A PIN domain nuclease from Treponema, or possibly one domain of it, presents a site where leucines, isoleucines and a phenylalanine lie among charged and polar side chains. The chemical problem is to fit a small binder against this mixed, mostly helical surface.

The target sequence: MVYADTNILIRFIVKDNMEMALAAKSAILSGEMFVSTEVFAEVTYVLHKVYGIERGRISQILSLLLDLVATNDSDVMRHAFSYYAQTKLDFVDCILAAQHTVNGVEIISFDKRLTNFIHRMDS

The starting minibinder, 77 residues long: SLKEDLEKNKKLYKKFMKALKEGDAKKMQKALAEMAELRKRAKAAHAITTPESKQIMKAMLDNLKEALMLLIIYILQ

Backbone model:
């Protein structure tokens, strides 16, 4: 089991440095990979804000990656990526909404966009 | 058997490559999803304890990772 950091995944996805992209590919192909919730969140942020990749594209790419890697809670992450594509919520808020959907937890937030989204799902 | 699963994996990889040449992202994604499910089922159904079984599982994973990389490149072009 190999734990991935953010930069490995960014190099693998974006390929903006050929030497690093080849190293990332080699590491990924060498064995099974674990990607934490925190790393997925950072990757999502970087792809969107640094590389300007659209939310729908990010959701598509990272949802595909969920089929190949181990993570803390893939059901939560899959829902979070779906919500990320459908809304303008920050990805961390998408995770909160997904926790509510998957695990039935109550979400407390001052962000009306998040609470309105959760209310709509509940109705 | 695992050998049969590897042959199915190779056929799905060929379907993925054909879809890539045709520019059909829906067929690419479908083939990729089937490859992932096939490997998951194979891992659950067999004891992966021998060098041969480990090599087969790695070969299936390698094909899946290559297909994923190609789909990502296609999406981002």
């Amino acid at each position: 089991m190999v734990y991935a950091d953010t930069n490995i995944l960014i190099r693998f996805i974006v390929k903006d440095n050929m030497e690093m992209a080849l190293a990332a590919k080699s590491a990924i192909l060498s064995g099974e990979m674990f990607v934490s919730t925190e790393v997925f969140a950072e990757v999502t942020y970087v792809l969107h804000k640094v590389y300007g990749i659209e939310r729908g594209r990010i959701s598509q790419i990272l949802s595909l990656l969920l089929d190949l890697v181990a993570t803390n809670d893939s059901d939560v992450m899959r829902h979070a990526f779906s919500y990320y594509a459908q809304t303008k919520l920050d990805f961390v808020d998408c995770i909160l909404a997904a926790q509510h959907t998957v695990n039935g937890v109550e979400i407390i937030s001052f962000d009306k966009r998040l609470t309105n989204f959760i209310h709509r799902m509940d109705s | 058997s695992l050998k049969e699963d590897l042959e199915k994996n190779k056929k799905l990889y060929k379907k993925f490559m054909k879809a890539l040449k045709e520019g059909d992202a829906k067929k690419m994604q479908k083939a990729l999803a089937e490859m992932a499910e096939l490997r998951k089922r194979a891992k659950a159904a067999h004891a992966i304890t021998t060098p041969e079984s480990k090599q087969i599982m790695k070969a299936m994973l390698d094909n899946l990772k290559e297909a994923l990389m190609l789909l990502i490149i296609y999406i981002l072009q």

Nothing here is measured in a lab: both the structures and the effect of each swap are computed predictions. Every swap is in the binder, which initially meets the target through helix 3 and part of helix 2. Each variant is built on the running best and compared with it, beginning with the starting design.

Variant 1 swaps aspartate 62 to threonine, at a helix 3 position that grazes target Leu29. The swap is predicted to be tolerated, with no gain, and is not kept. Threonine rests more fully on Leu29, apparently to little effect.

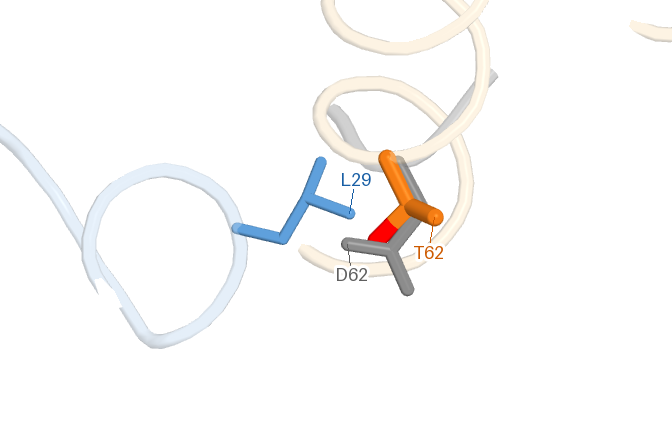
Aspartate 62 to threonine beside target Leu29, with the old side chain gray, the new one orange and target residues blue. Here and below, any dashes link polar atoms that lie close in one sampled model; the description keeps to bonds found in a majority of the models.

Variant 2 changes isoleucine 75 to asparagine. This helix 3 isoleucine lies against target Arg57 and Gln60, and its backbone hydrogen-bonds to Arg57. The change is predicted to be damaging. No reliable pose emerges, but the loss of nonpolar surface is a plausible cause.

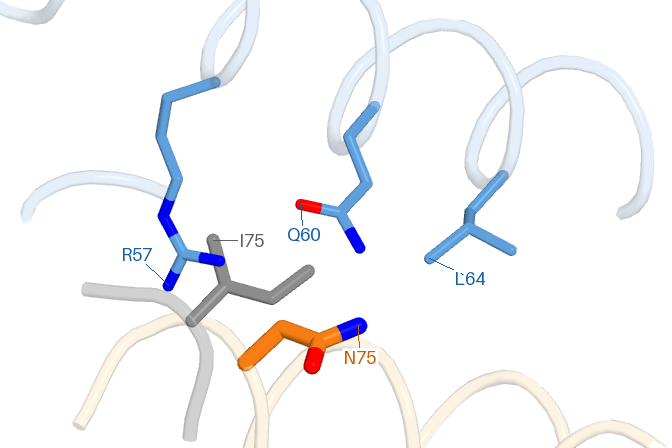
Isoleucine 75 to asparagine, with target Arg57, Gln60 and Leu64.

Variant 3 takes lysine 58 to arginine, where helix 3 just brushes target Leu29. Predicted to be harmless, it leaves the running best in place. Arginine hydrogen-bonds to the backbone of target Ser30 and binder Gln29 reaches target Leu64, yet the extra contacts bring no clear benefit.

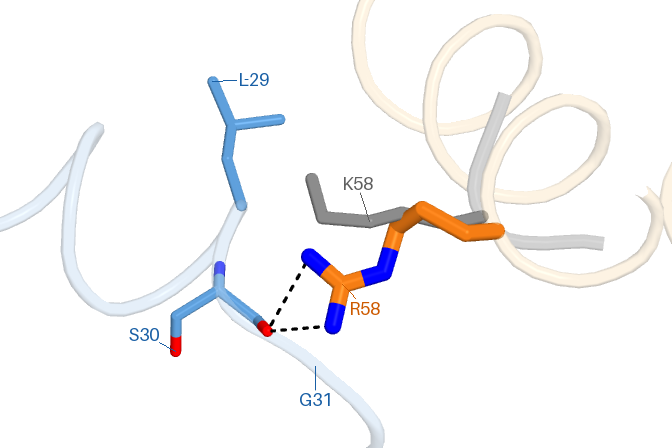
Lysine 58 to arginine, with target Leu29, Ser30 and Gly31.

Variant 4 combines leucine 61 to isoleucine, isoleucine 72 to valine and leucine 76 to phenylalanine, all in helix 3. The first skims target Gly31 and Glu32, while the others share target Ile13 and Ile61, and binder Leu76 also meets target Ile53. Together they are predicted to be harmful. The pose is uncertain. A poorer fit among the isoleucines could explain the result, though no swap can be singled out.

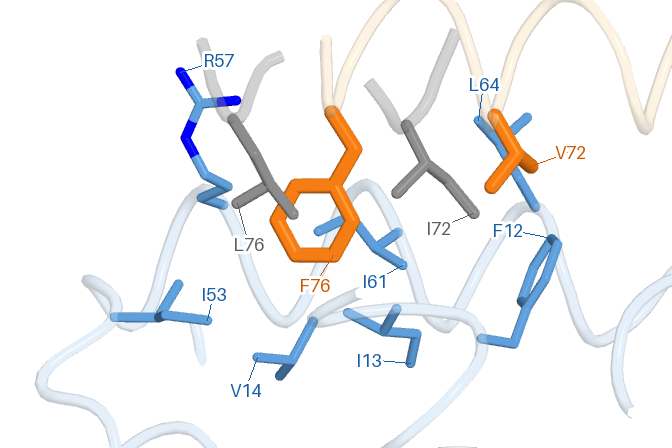
Leucine 76 to phenylalanine and isoleucine 72 to valine, near target Ile13, Ile53 and Ile61.

Variant 5 swaps methionine 69 to valine, where helix 3 covers target Phe12, Lys15 and Lys25. This is predicted to be tolerated but is not carried forward. The binder cannot be placed with confidence, so contacts offer no explanation.

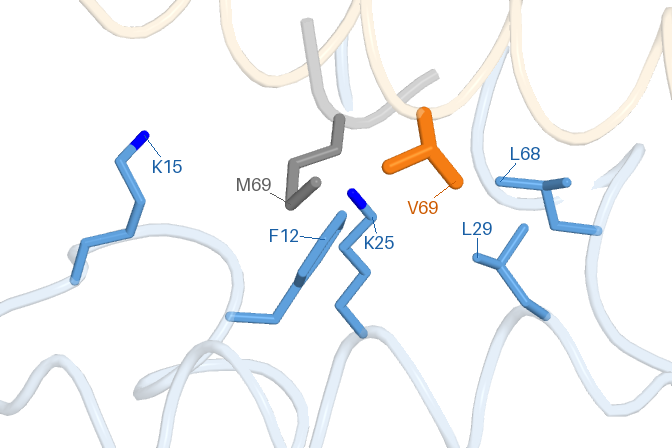
Methionine 69 to valine, near target Phe12, Lys15 and Lys25.

Variant 6 changes arginine 39 to tyrosine in helix 2, with glutamate 66 to tryptophan and methionine 69 to phenylalanine in helix 3. The arginine and glutamate form salt bridges with target Glu32 and Lys25 respectively, and the methionine covers the patch around target Phe12. The set is predicted to be damaging and yields no dependable pose. Giving up both charge pairs may contribute.

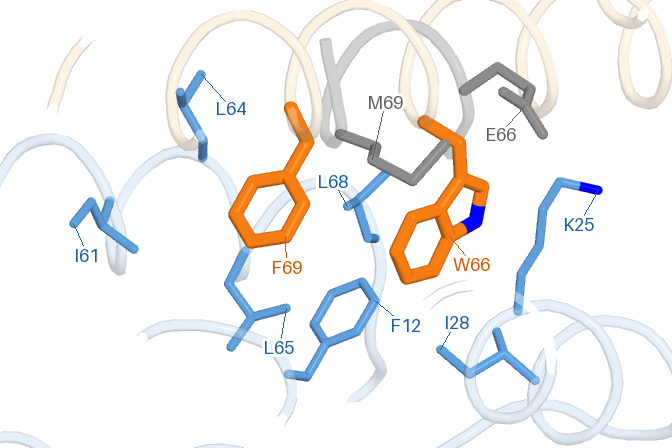
Methionine 69 to phenylalanine and glutamate 66 to tryptophan, near target Phe12, Lys25 and Ile28.

Variant 7 takes aspartate 62 to proline, glutamate 66 to tryptophan and leucine 76 to phenylalanine. In order, the old residues graze target Leu29, pair with target Lys25 and sit among the target's isoleucines. A harmful effect is predicted, with the pose unresolved. Proline may disturb helix 3, or the rings may fit poorly.

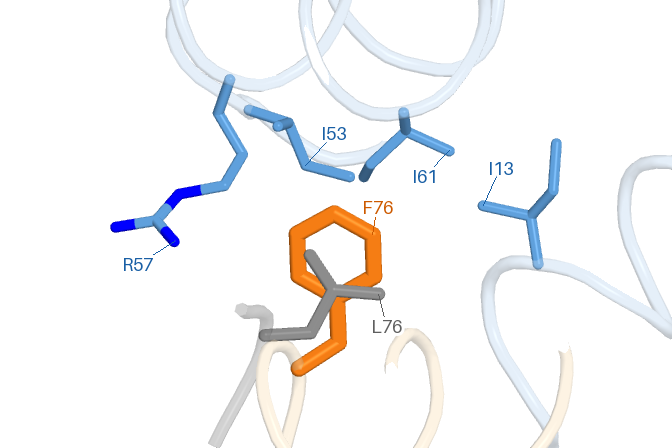
Leucine 76 to phenylalanine, with target Ile13, Ile53, Arg57 and Ile61.

Variant 8 pairs lysine 43 to glutamate in helix 2 with leucine 71 to valine in helix 3. The lysine forms a salt bridge with target Glu32, and the leucine touches target Leu64. The pair is predicted to be harmless and is not kept. Valine still reaches Leu64, while the glutamate finds no steady partner and the bridge from binder Glu66 to target Lys25 also goes. Both salt bridges therefore seem dispensable here.

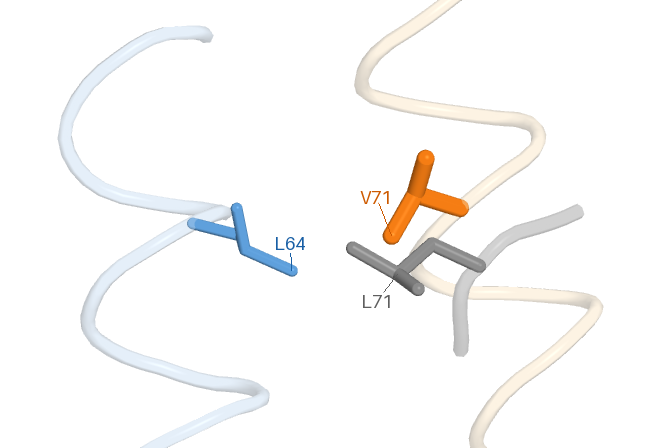
Leucine 71 to valine, beside target Leu64.

Variant 9 swaps leucine 71 to tyrosine at that same contact with target Leu64. It is predicted to be strongly advantageous and becomes the running best. Tyrosine stays on Leu64 as the pose shifts: binder Met69 gains target Ile28 and Leu68, and binder Ile72 gains target Leu64, while binder Leu64 and Lys65 lose contacts. The broad ring may seat the helix better on the nonpolar patch.

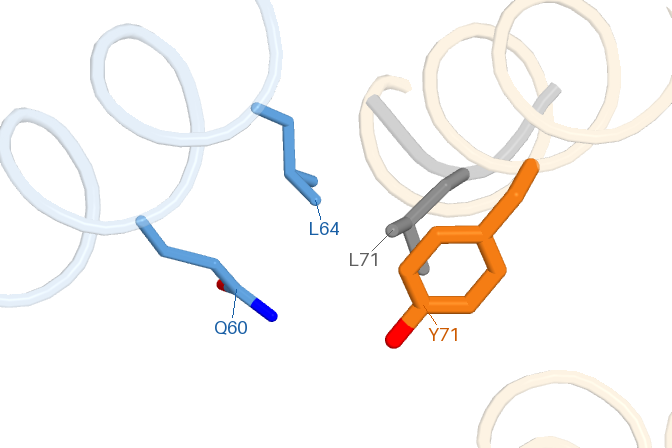
Leucine 71 to tyrosine, with target Gln60 and Leu64.

Variant 10 changes leucine 68 to phenylalanine, isoleucine 72 to asparagine and glutamine 77 to aspartate. On helix 3, the leucine now touches target Leu64, Asp67 and Leu68, and the isoleucine touches target Phe12, Leu64 and Leu65. The terminal glutamine hardly reaches target Arg57. The combination is predicted to be severely damaging. No trustworthy pose results, and a polar amide facing nonpolar residues is one possible cause.

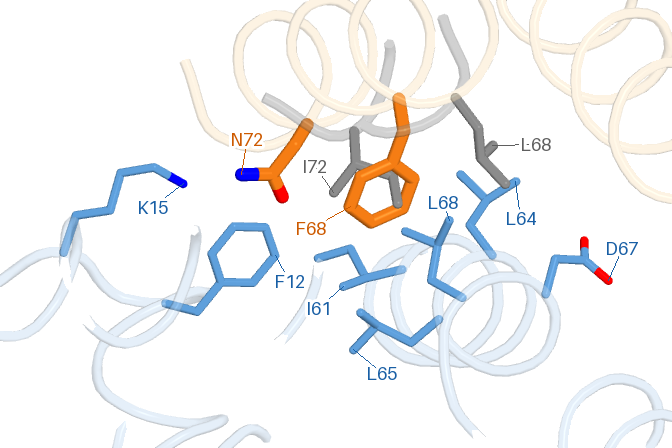
Leucine 68 to phenylalanine and isoleucine 72 to asparagine, near target Phe12, Leu64, Leu65 and Leu68.

Variant 11 takes leucine 68 to histidine, isoleucine 72 to arginine and leucine 76 to alanine. The first two cover the target's leucines, and the third meets target Phe12, Ile13 and Ile61. This is predicted to be very harmful. The placement is unclear, but the swaps together probably strip helix 3 of much of its hydrophobic face.

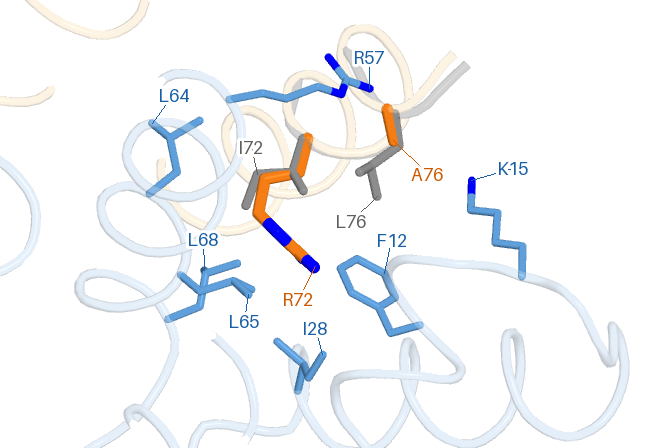
Leucine 76 to alanine and isoleucine 72 to arginine, laid onto the earlier design's pose near target Phe12, Leu64 and Leu65.

Variant 12 swaps only leucine 76 to valine, against target Phe12, Ile13 and Ile61. The loss of one carbon is predicted to be highly damaging. Valine keeps both isoleucines but misses Phe12, and binder Ile72 loses target Leu65. Leucine's reach seems to matter, and valine is also less suited to a helix.

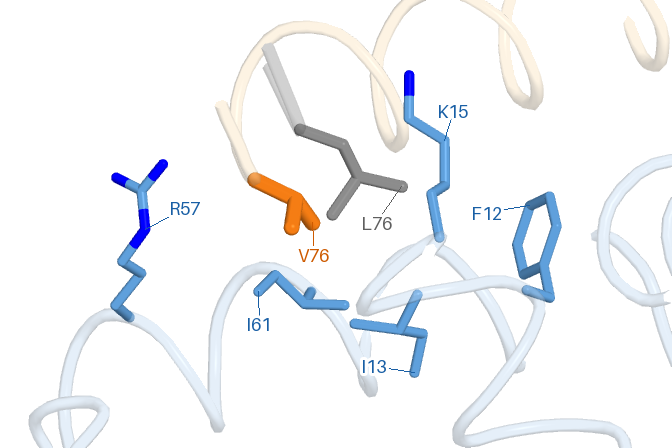
Leucine 76 to valine, near target Phe12, Ile13 and Ile61.

Variant 13 joins lysine 58 to arginine with lysine 65 to alanine, both in helix 3. The former now has no steady partner, and the latter leans on target Leu68. The pair is predicted to be harmful. In a shifted pose, arginine meets target Leu29, alanine makes only glancing contacts, and binder Met69 leaves target Ile28, Leu29 and Leu68. New contacts from helix 2 apparently fail to compensate.

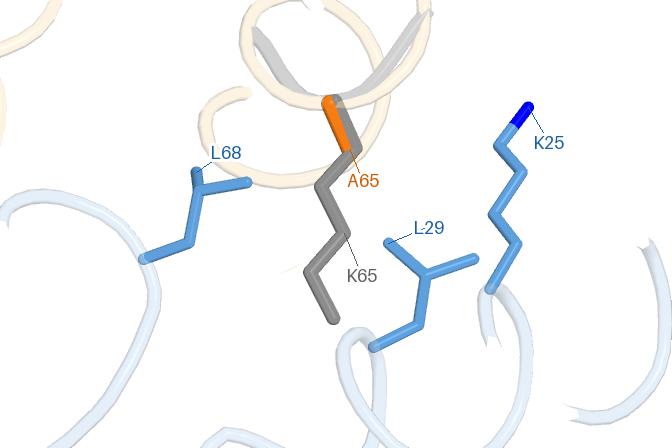
Lysine 65 to alanine near target Lys25, Leu29 and Leu68, with the old binder laid onto the new pose.

Variant 14 combines glutamine 55 to lysine, lysine 65 to alanine and leucine 68 to isoleucine along helix 3. The glutamine has no lasting contact, the lysine leans on target Leu68, and the leucine spans target Leu64, Asp67 and Leu68. Predicted to be helpful, all three pass into the running best. The pose shifts, with alanine on target Leu68, isoleucine on both target leucines and the new lysine free. Helix 2 gains target Leu64 and Asp67. Binder Met69 loses the same contacts as in variant 13, so that loss alone explains neither result. The gain may reflect better overall seating.

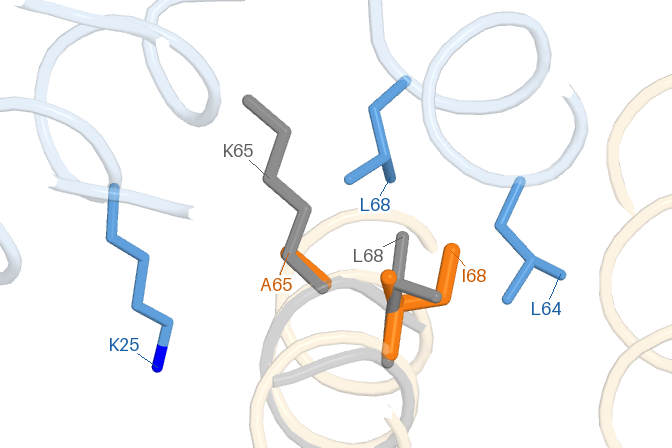
Leucine 68 to isoleucine and lysine 65 to alanine near target Lys25, Leu64 and Leu68, with the old binder laid onto the new pose.

Variant 15 changes leucine 61 to phenylalanine and isoleucine 73 to alanine in helix 3. The leucine touches target Leu29 and Leu68, and the isoleucine touches target Lys15. The pair is predicted to be advantageous and gives the new running best. Phenylalanine holds both leucines and adds target Gly31, while alanine lets go of Lys15. Binder Lys58 gains a hydrogen bond to the backbone of target Leu29, and binder Leu76 regains target Ile13. The ring may fill this edge better, although neither swap is tested alone.

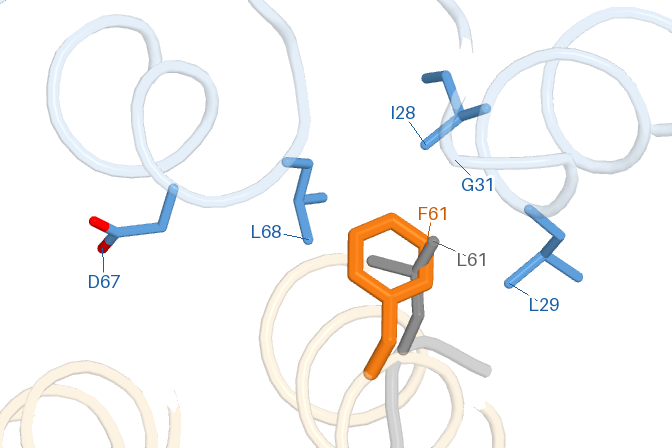
Leucine 61 to phenylalanine, near target Leu29, Gly31 and Leu68.

Variant 16 swaps isoleucine 75 to lysine, at a position now resting on target Ile61. The effect is predicted to be damaging. The lysine's backbone hydrogen-bonds to target Arg57, but the two positive charges lie close, and binder Tyr71 loses a hydrogen bond to target Gln60. Repulsion may contribute, though the earlier asparagine suggests a broader preference for a nonpolar residue.

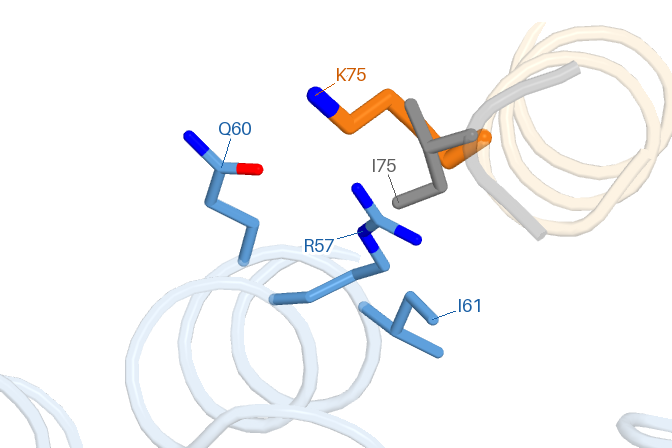
Isoleucine 75 to lysine, with target Arg57, Gln60 and Ile61.

Variant 17 takes arginine 39 to lysine and alanine 65 to tryptophan. The arginine grazes target Asp67, and the alanine sits on target Leu68. These swaps are predicted to be very harmful. Lysine keeps the light contact and tryptophan adds target Lys25 and Ile28, but binder Lys58, Phe61 and Met69 lose contacts. The bulky indole may be crowding out its neighbors.

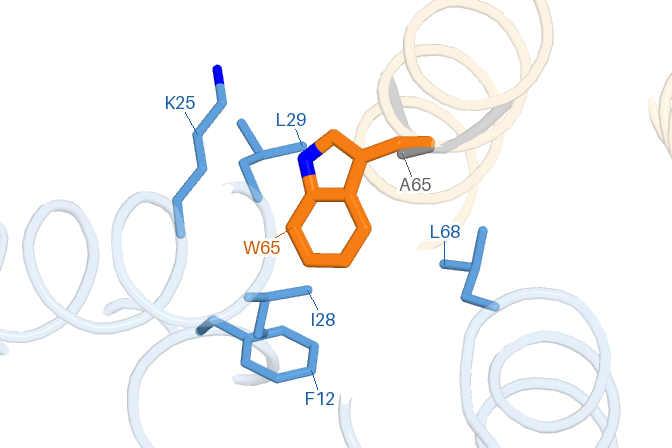
Alanine 65 to tryptophan, near target Lys25, Ile28 and Leu68.

The overall best is variant 15, which has a confidently modelled interface and is predicted to be far better than the start. It carries Lys55, Phe61, Ala65, Ile68, Tyr71 and Ala73.

Its sequence: SLKEDLEKNKKLYKKFMKALKEGDAKKMQKALAEMAELRKRAKAAHAITTPESKKIMKAMFDNLAEAIMLYIAYILQ

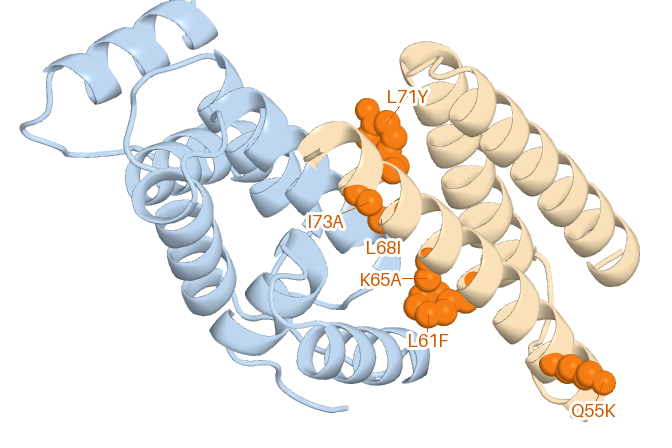
The final complex, with the target pale blue, the binder pale orange and side chains that differ from the start as orange spheres.

The predictions favor a continuous hydrophobic face on binder helix 3. The clearest single-swap evidence supports tyrosine at 71, on target Leu64 and hydrogen-bonded to target Gln60, leucine at 76 among target Ile13, Ile53 and Ile61, and nonpolar isoleucine at 75. Combined swaps also support phenylalanine at 61, a small alanine at 65 alongside isoleucine at 68, and keeping isoleucine at 72. Peripheral salt bridges appear less important. The predictions argue against shortening position 76 or placing polar or positive side chains at 75 and, less certainly, against polar residues at 68 and 72 or a bulky ring at 65.